Varying a minibinder against a NUDIX hydrolase

The target is a NUDIX hydrolase: MNQSAKRIHRREIFKGKIFTVAEDTIQFPDGKQAKWDVLLHSGATAVVPIDDHGKIILVEQYRCVEDGNILEIPAGKVEKGEEPSTCAVRELEEETGYRAKKLIYICSIYSAVGFSDEVIQIYAALGLEEGMQKLDENEYVTVKKYTIKEIIDMIFSGKIKDSKTIAAIFTVKEMIESGKIKIHTK

The starting binder is: SEFNDPQADLYTKALVGYLKRRIKKYRETGDKEVLKRVNSIYADLFRLAKENNSQILYDYLVELRKNQ

In silico complex, binder last:
């Protein structure tokens, strides 16, 4: 596929704690230019923790853009020098107190490709065991467990609107149904 | 200091990475809660080495602990 435009300049406008606002100058083949606002992120990892009965661990936490609590899969920023898979197991334990025995890459998503370069790499975690929860000082998280059907019902009713959670749940559902993920049920 | 086992699964590699980063954090802070986590991760990794019959992982963990 041919590239229909290119970035020729990037100007940082505001450097915040979690993202940078930049202005990109885009050059089109006809010689015209545009200036587009973008959010620059360091990237994130999310994990779908699946227990031995096929239930999913979600976290419930406050999100300021909702000004309320939402349900989502565990996720966090990838630290400097950290592999995304290491981030997945770290965030799983820190947010939920679970460790896993198996990790499977399932997909990656742009969180909002129209204006953000954030990519979220998503894994499934199997063989859950208890570990040591450690929340950040400004982090208040409740751990909840649901069947995939319950989560899909919440997605269809609008109770779950978090994009990484929606993408991950349907991906995991497809991977379980196709045998790419095996759940050890009794 | 690098864990180079091409047959190790993704989880084992991820957990080794987690261990190494927590060891570094403990060295930098002396935080006893971080040390508890380091020891808990060691226990899991030694158990995985035994369950998978992985002498490579076992030897790596022994050497890592000596140099800690």
């Amino acid at each position: 596929m041919n590239q229909s435009a290119k970035r020729i300049h990037r100007r940082e406008i505001f450097k915040g704690k979690i993202f940078t606002v930049a202005e990109d100058t885009i050059q089109f083949p006809d010689g015209k230019q545009a200036k587009w606002d973008v959010l620059l992120h360091s990237g994130a990892t999310a994990v779908v923790p699946i227990d031995d009965h096929g239930k999913i661990i979600l976290v419930e936490q406050y999100r300021c853009v909702e000004d309320g609590n939402i349900l989502e899969i565990p996720a966090g920023k990838v630290e400097k020098g950290e592999e995304p898979s290491t981030c997945a197991v770290r965030e799983l334990e820190e947010e939920t107190g679970y460790r896993a025995k198996k990790l499977i890459y399932i997909c990656s998503i742009y969180s909002a490709v129209g204006f953000s370069d954030e990519v979220i790499q998503i894994y499934a975690a199997l063989g859950l065991e208890e570990g040591m929860q450690k929340l950040d000082e400004n982090e208040y998280v409740t751990v909840k467990k649901y069947t995939i059907k319950e989560i899909i019902d919440m997605i269809f009713s609008g109770k779950i609107k978090d994009s990484k959670t929606i993408a991950a749940i349907f991906t995991v559902k497809e991977m379980i149904e196709s045998g790419k993920i095996k759940i050890h049920t009794k | 200091s690098e864990f180079n086992d091409p047959q190790a699964d993704l989880y084992t590699k991820a957990l080794v990475g987690y261990l190494k980063r927590r060891i570094k954090k403990y060295r930098e802070t002396g935080d006893k809660e971080v040390l508890k986590r380091v020891n808990s991760i060691y226990a899991d990794l030694f158990r995985l080495a035994k369950e998978n019959n992985s002498q490579i992982l076992y030897d790596y963990l022994v050497e890592l602990r000596k140099n800690q």

All structures and binding changes here are computed predictions, and none has been confirmed by measurement.

Does A14->G, in the binder's first helix, raise binding? Prediction: It doesn't; it lowers it sharply. A14 rests against the target's S85 and V89, with a backbone hydrogen bond to T86, while the variant has no reliable pose. Losing the methyl group may cost both packing and helix stability. The starting design remains the parent sequence, which changes only when a variant improves on it.

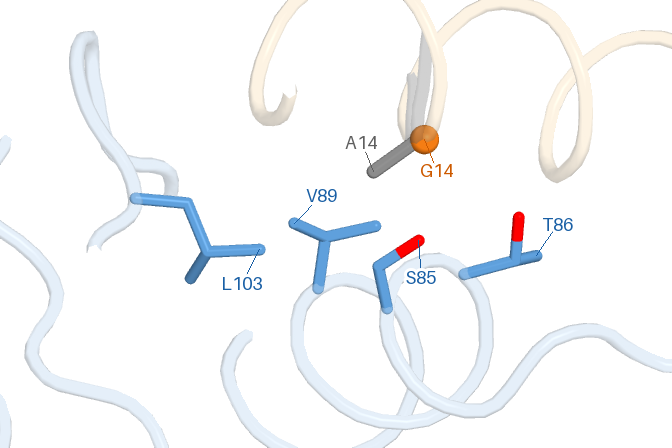
A14->G overlaid on the parent's pose near target S85, T86 and V89, with the old side chain gray, the new one orange and target residues blue. Each close-up shows one of several predicted models, with close polar atoms joined by dashes; only those that persist from model to model count as bonds in the text.

Would S40->L, in the second helix, keep, gain or lose binding? Prediction: Likely to lose binding. S40 hydrogen bonds to the target's R99 through both backbone and side chain. Leucine is bulkier and has no hydroxyl, which may be why the variant's placement becomes uncertain.

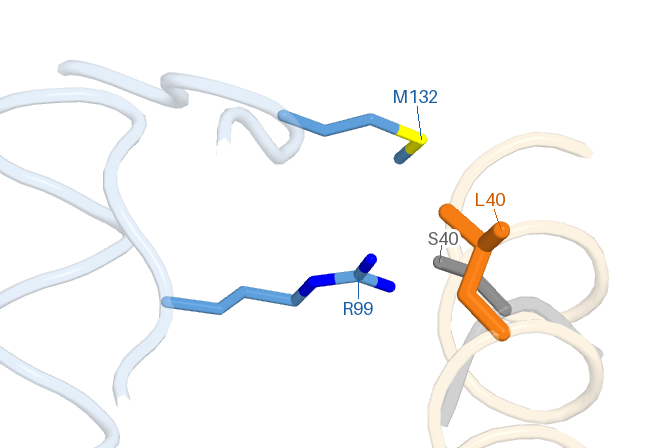
S40->L beside target R99 and M132.

True or false: L10->F with D44->S makes the binder weaker? Prediction: True, much weaker. In the first helix, L10 nestles against the target's S85, L103 and Y123; in the second, D44 forms a salt bridge with target R99. No dependable pose emerges. The aromatic ring may crowd the leucine's site, but this pair cannot separate the two effects.

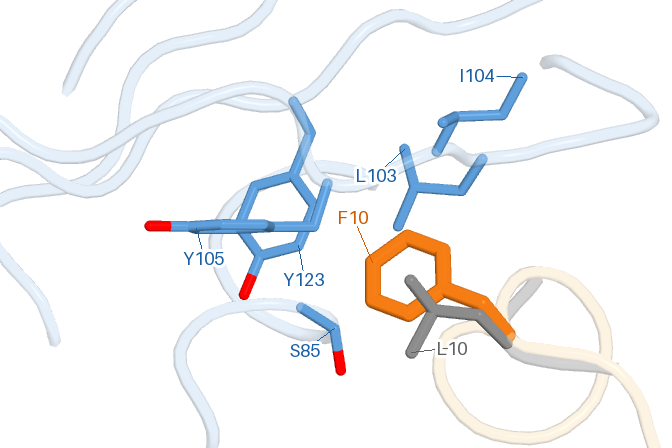
L10->F overlaid on the parent's pose near target S85, L103 and Y123.

Does I41->T, in the second helix, strengthen binding? Prediction: No, it weakens it greatly. I41 only grazes the target's R99, so its contacts hardly explain why the variant fails to settle into a pose. Perhaps isoleucine supports the binder's own fold.

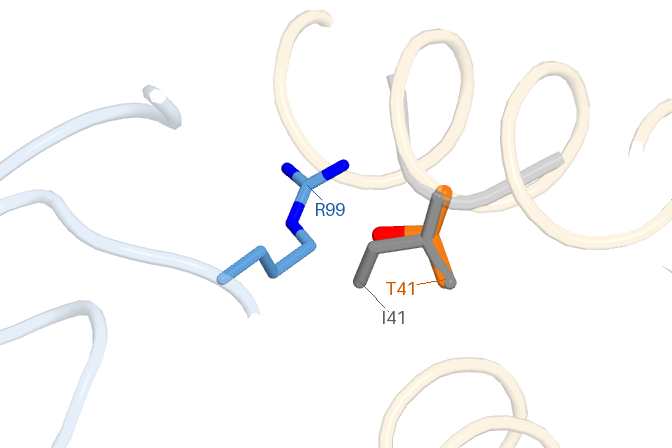
I41->T overlaid on the parent's pose near target R99.

Is Y18->H, in the first helix, expected to keep, gain or lose binding? Prediction: Likely to lose a great deal. Y18 lies across the target's V89, R90 and E93 and hydrogen bonds to E93. The variant cannot be placed with confidence, and the shorter histidine probably cannot span this stretch of target helix.

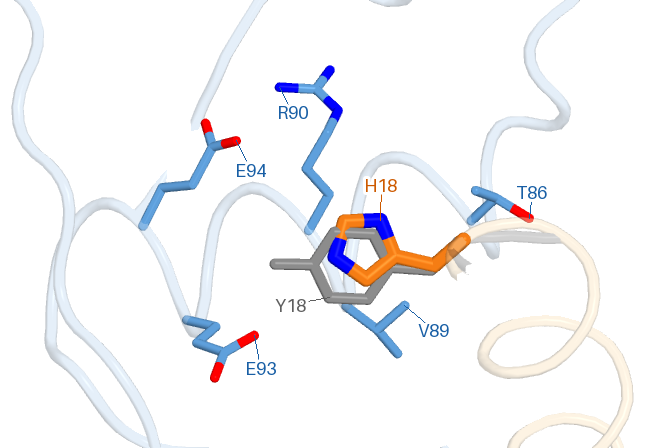
Y18->H overlaid on the parent's pose near target V89, R90 and E93.

True or false: A14->G with R21->M, both in the first helix, weakens binding? Prediction: False, it becomes far stronger. G14 keeps the backbone hydrogen bond to the target's T86. M21 packs against target E79 and E82, replacing arginine's salt bridges to them, and the binder's D9 gains a hydrogen bond to the backbone of target L103.

Since glycine alone fares badly, methionine makes the difference in this background, perhaps by letting the helix settle differently. Whether it would help without glycine is untested. This variant becomes the parent sequence.

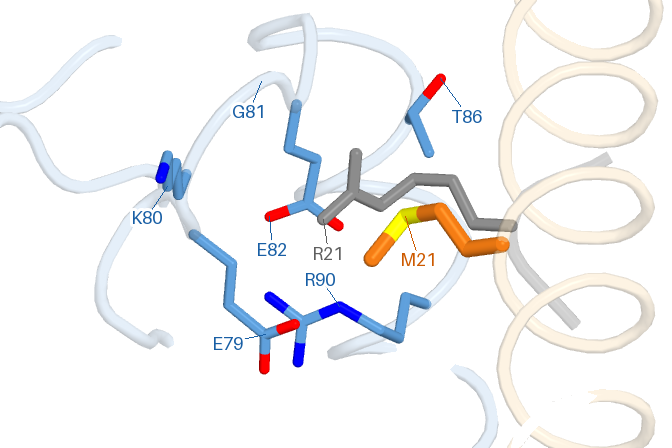
R21->M near target E79, E82 and R90.

Does L15->Y, in the first helix, raise binding? Prediction: It doesn't; it lowers it. Tyrosine keeps leucine's contact with the target's V89, reaches R99 and hydrogen bonds to E93. However, the binder's R37 loses its hydrogen bond to the backbone of target M132, so the larger ring may disturb its neighbours.

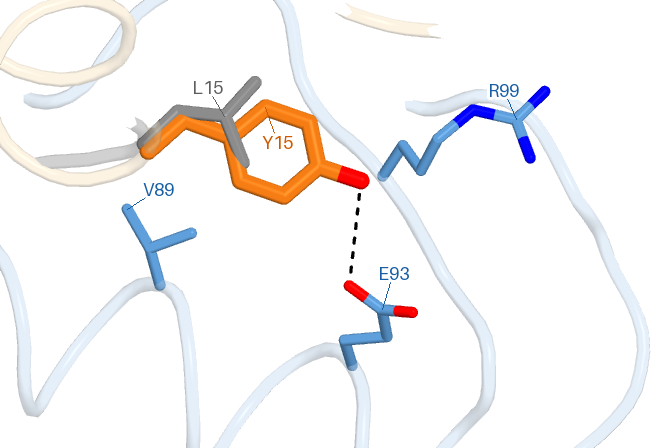
L15->Y near target V89, E93 and R99.

Should D9->W, in the first helix, keep, gain or lose binding? Prediction: Likely to gain binding. Tryptophan makes no lasting target contact, giving up aspartate's hold on K102 and L103. Instead, the binder's Q7 meets target K102 and pairs backbone to backbone with L103, while binder D5 forms a salt bridge with K102. The benefit therefore seems indirect. This variant is the new parent sequence.

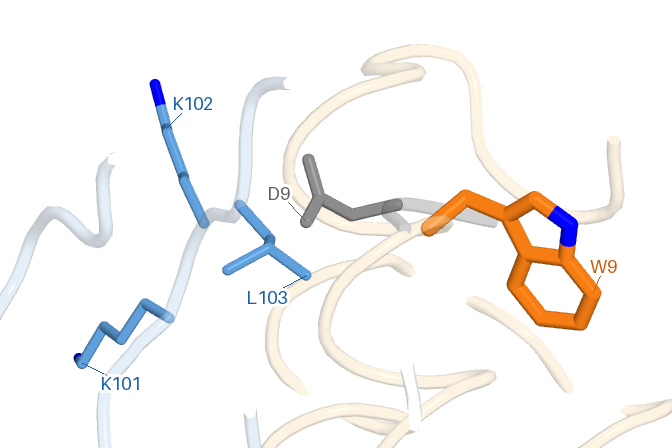
D9->W near target K101, K102 and L103.

True or false: K32->E, in the second helix, makes the binder weaker? Prediction: False; its binding barely shifts. Neither side chain stays in touch with the target, which probably explains why reversing the charge matters so little. The parent sequence stays.

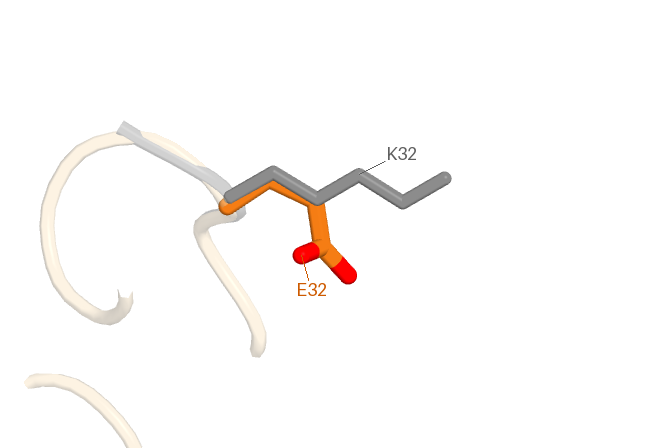
K32->E, with no target residue close enough to draw.

Does W9->D with D44->S improve binding? Prediction: It doesn't; binding is flat. Binder D9 reclaims the target's K102 and L103 from binder D5 and Q7. S44 swaps the salt bridge with target R99 for a hydrogen bond and removes a negative charge near target E129. Since W9->D undoes an earlier gain, serine may be compensating. Neither substitution is carried forward.

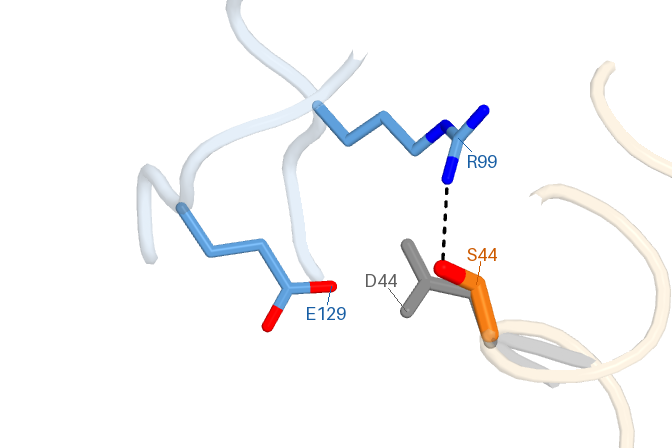
D44->S near target R99 and E129.

Would A8->L with G17->L, both in the first helix, keep, gain or lose binding? Prediction: Likely to lose heavily. A8 just brushes the target's K101 and K102, as G17 does T86, and the variant has no trustworthy pose. One or both sites may lack room for leucine.

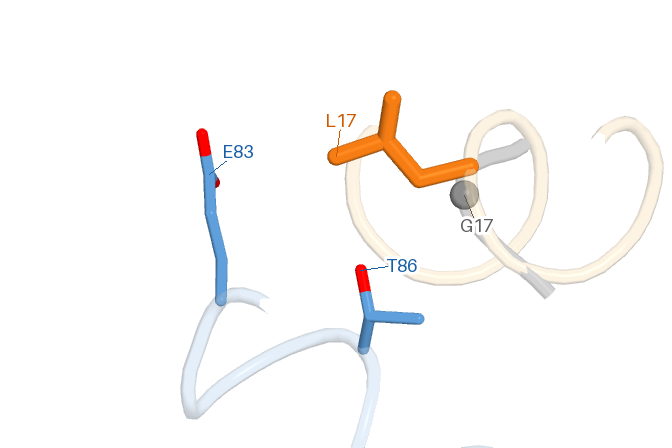
G17->L near target E83 and T86.

True or false: Y18->F with M21->H weakens binding? Prediction: True, by a wide margin. F18 still lies against the target's helix but lacks the hydroxyl that bonds to E94 in the parent sequence. H21 hydrogen bonds to target E79 in place of methionine's packing against E82 and R90. Either loss could be responsible.

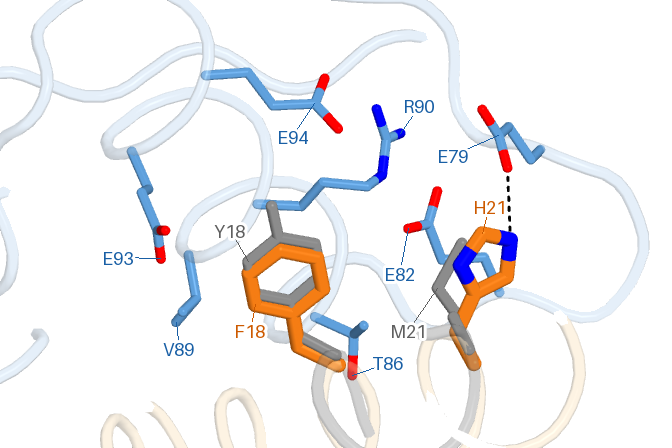
Y18->F and M21->H near target E79, E82, R90 and E94.

Does A8->G with R47->K raise binding? Prediction: No, it drops steeply. Position 8 still only skims the target, but the neighbouring binder Q7 loses its backbone pairing with target L103. In the second helix, K47 loses arginine's salt bridge to target E129 while staying near the positive K101. A looser first helix or poorer charge pairing could each contribute.

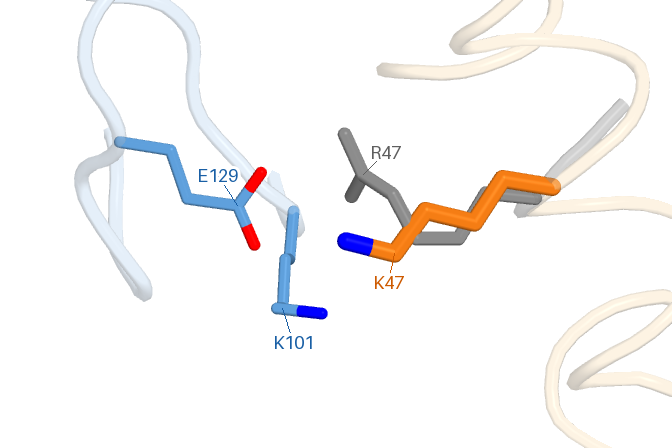
R47->K near target K101 and E129.

Is Y11->F, in the first helix, expected to keep, gain or lose binding? Prediction: Likely to lose substantially. The ring still contacts the target's V89 and A100 through L103, but the hydrogen bond to A100's backbone goes, along with the R99 contact. Binder R37 also lets go of target M132 and Q133. Only a hydroxyl is removed, which suggests that it anchors the wider interface.

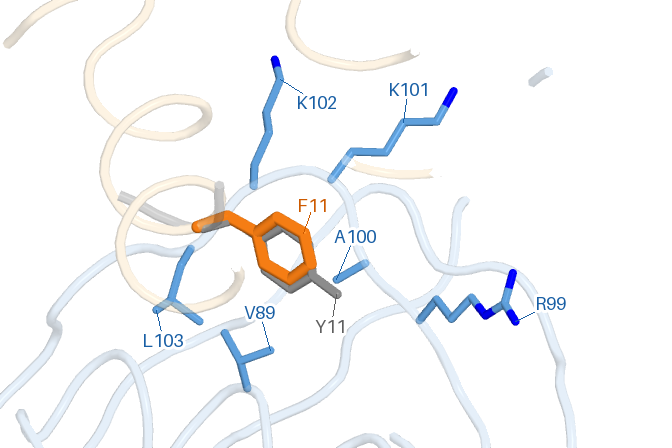
Y11->F near target V89, R99, A100 and L103.

True or false: Y18->T with M21->Q makes the binder weaker? Prediction: True, considerably weaker. Threonine scarcely reaches the target helix that tyrosine covers, and glutamine trades packing against target E82 and R90 for a hydrogen bond to E82. Binder R37 again leaves target M132. Lost packing is a plausible cause, though neither substitution can be singled out.

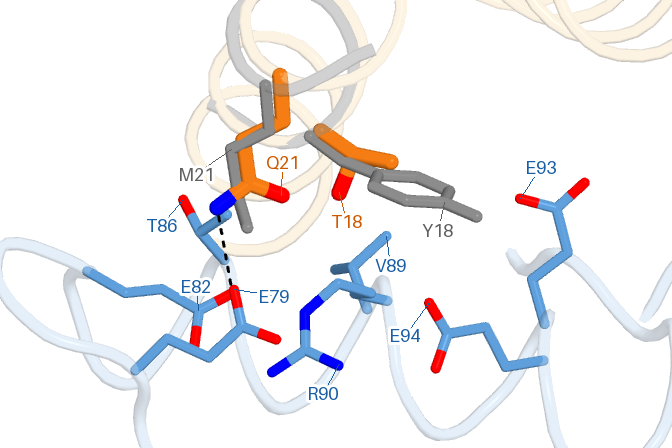
Y18->T and M21->Q near target E82, R90, E93 and E94.

Does Q7->Y with R47->V strengthen binding? Prediction: It doesn't; binding holds level. Y7 keeps glutamine's contacts with the target's K102 and I104 and the backbone pairing with L103, which needs no particular side chain. V47 gives up the salt bridge to target E129 but also removes a like charge near K101, and these effects may cancel. The parent sequence is unchanged.

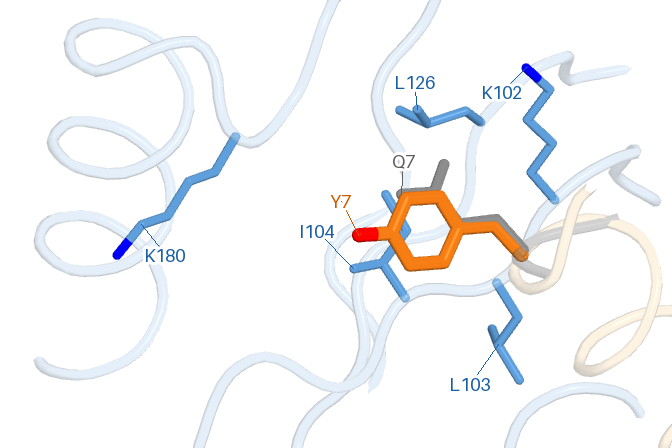
Q7->Y near target K102, L103 and I104.

Should N39->D with D44->S, both in the second helix, keep, gain or lose binding? Prediction: Likely to gain binding. Position 39 has no persistent target contact before or after. S44 again hydrogen bonds to the target's R99, possibly easing repulsion from E129. That fits the earlier hint that serine helps, but neither substitution is tested alone. Both are carried forward.

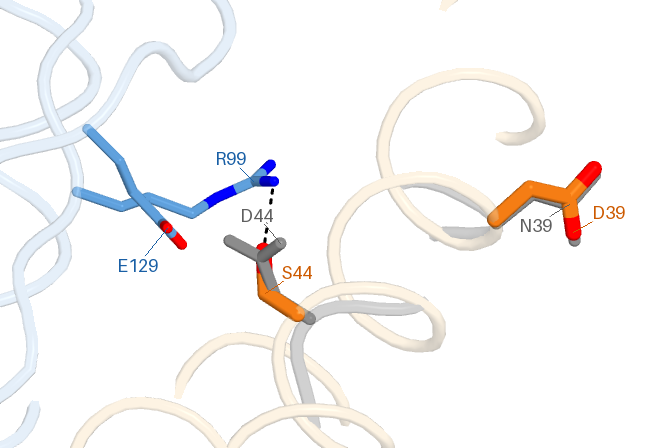
D44->S and N39->D, with target R99 and E129 shown.

The best design combines D9->W, A14->G, R21->M, N39->D and D44->S, and is predicted to bind far better than the starting binder, with a confidently modelled interface.

Its sequence is: SEFNDPQAWLYTKGLVGYLKMRIKKYRETGDKEVLKRVDSIYASLFRLAKENNSQILYDYLVELRKNQ

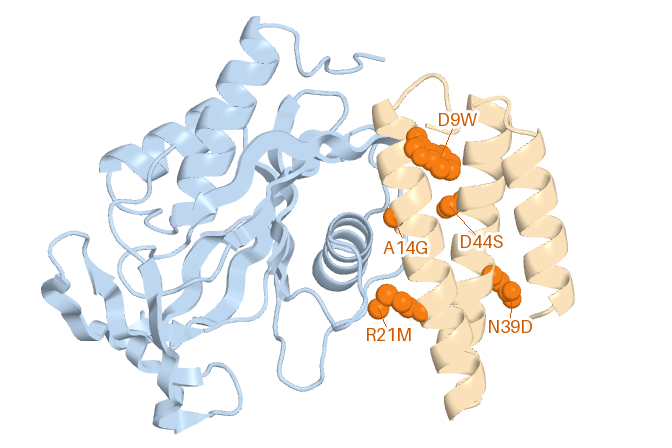
The final complex, with the target pale blue, the binder pale orange and side chains that differ from the start as orange spheres.

So what does this target want? On the binder's first helix, the predictions favor tyrosine at 11, bonding to the backbone of target A100, and tyrosine at 18, lying across target R90, E93 and E94. They favor keeping leucine at 10 and 15 and small residues at 8 and 17, with methionine at 21 accompanying glycine at 14. Position 7 contributes backbone pairing with target L103, apparently helped by tryptophan at 9.

On the second helix, the predictions favor small polar side chains at 40 and 44 facing target R99, and isoleucine at 41. The binder's R37 contacts with the target's M132 loop look worth preserving, since several variants predicted to be weaker lose them.

The predictions argue against replacing either interface tyrosine, adding bulk at 15 or 40, or introducing glycine at 14 on its own. Extra hydrogen bonds or salt bridges do not by themselves guarantee a better predicted binder.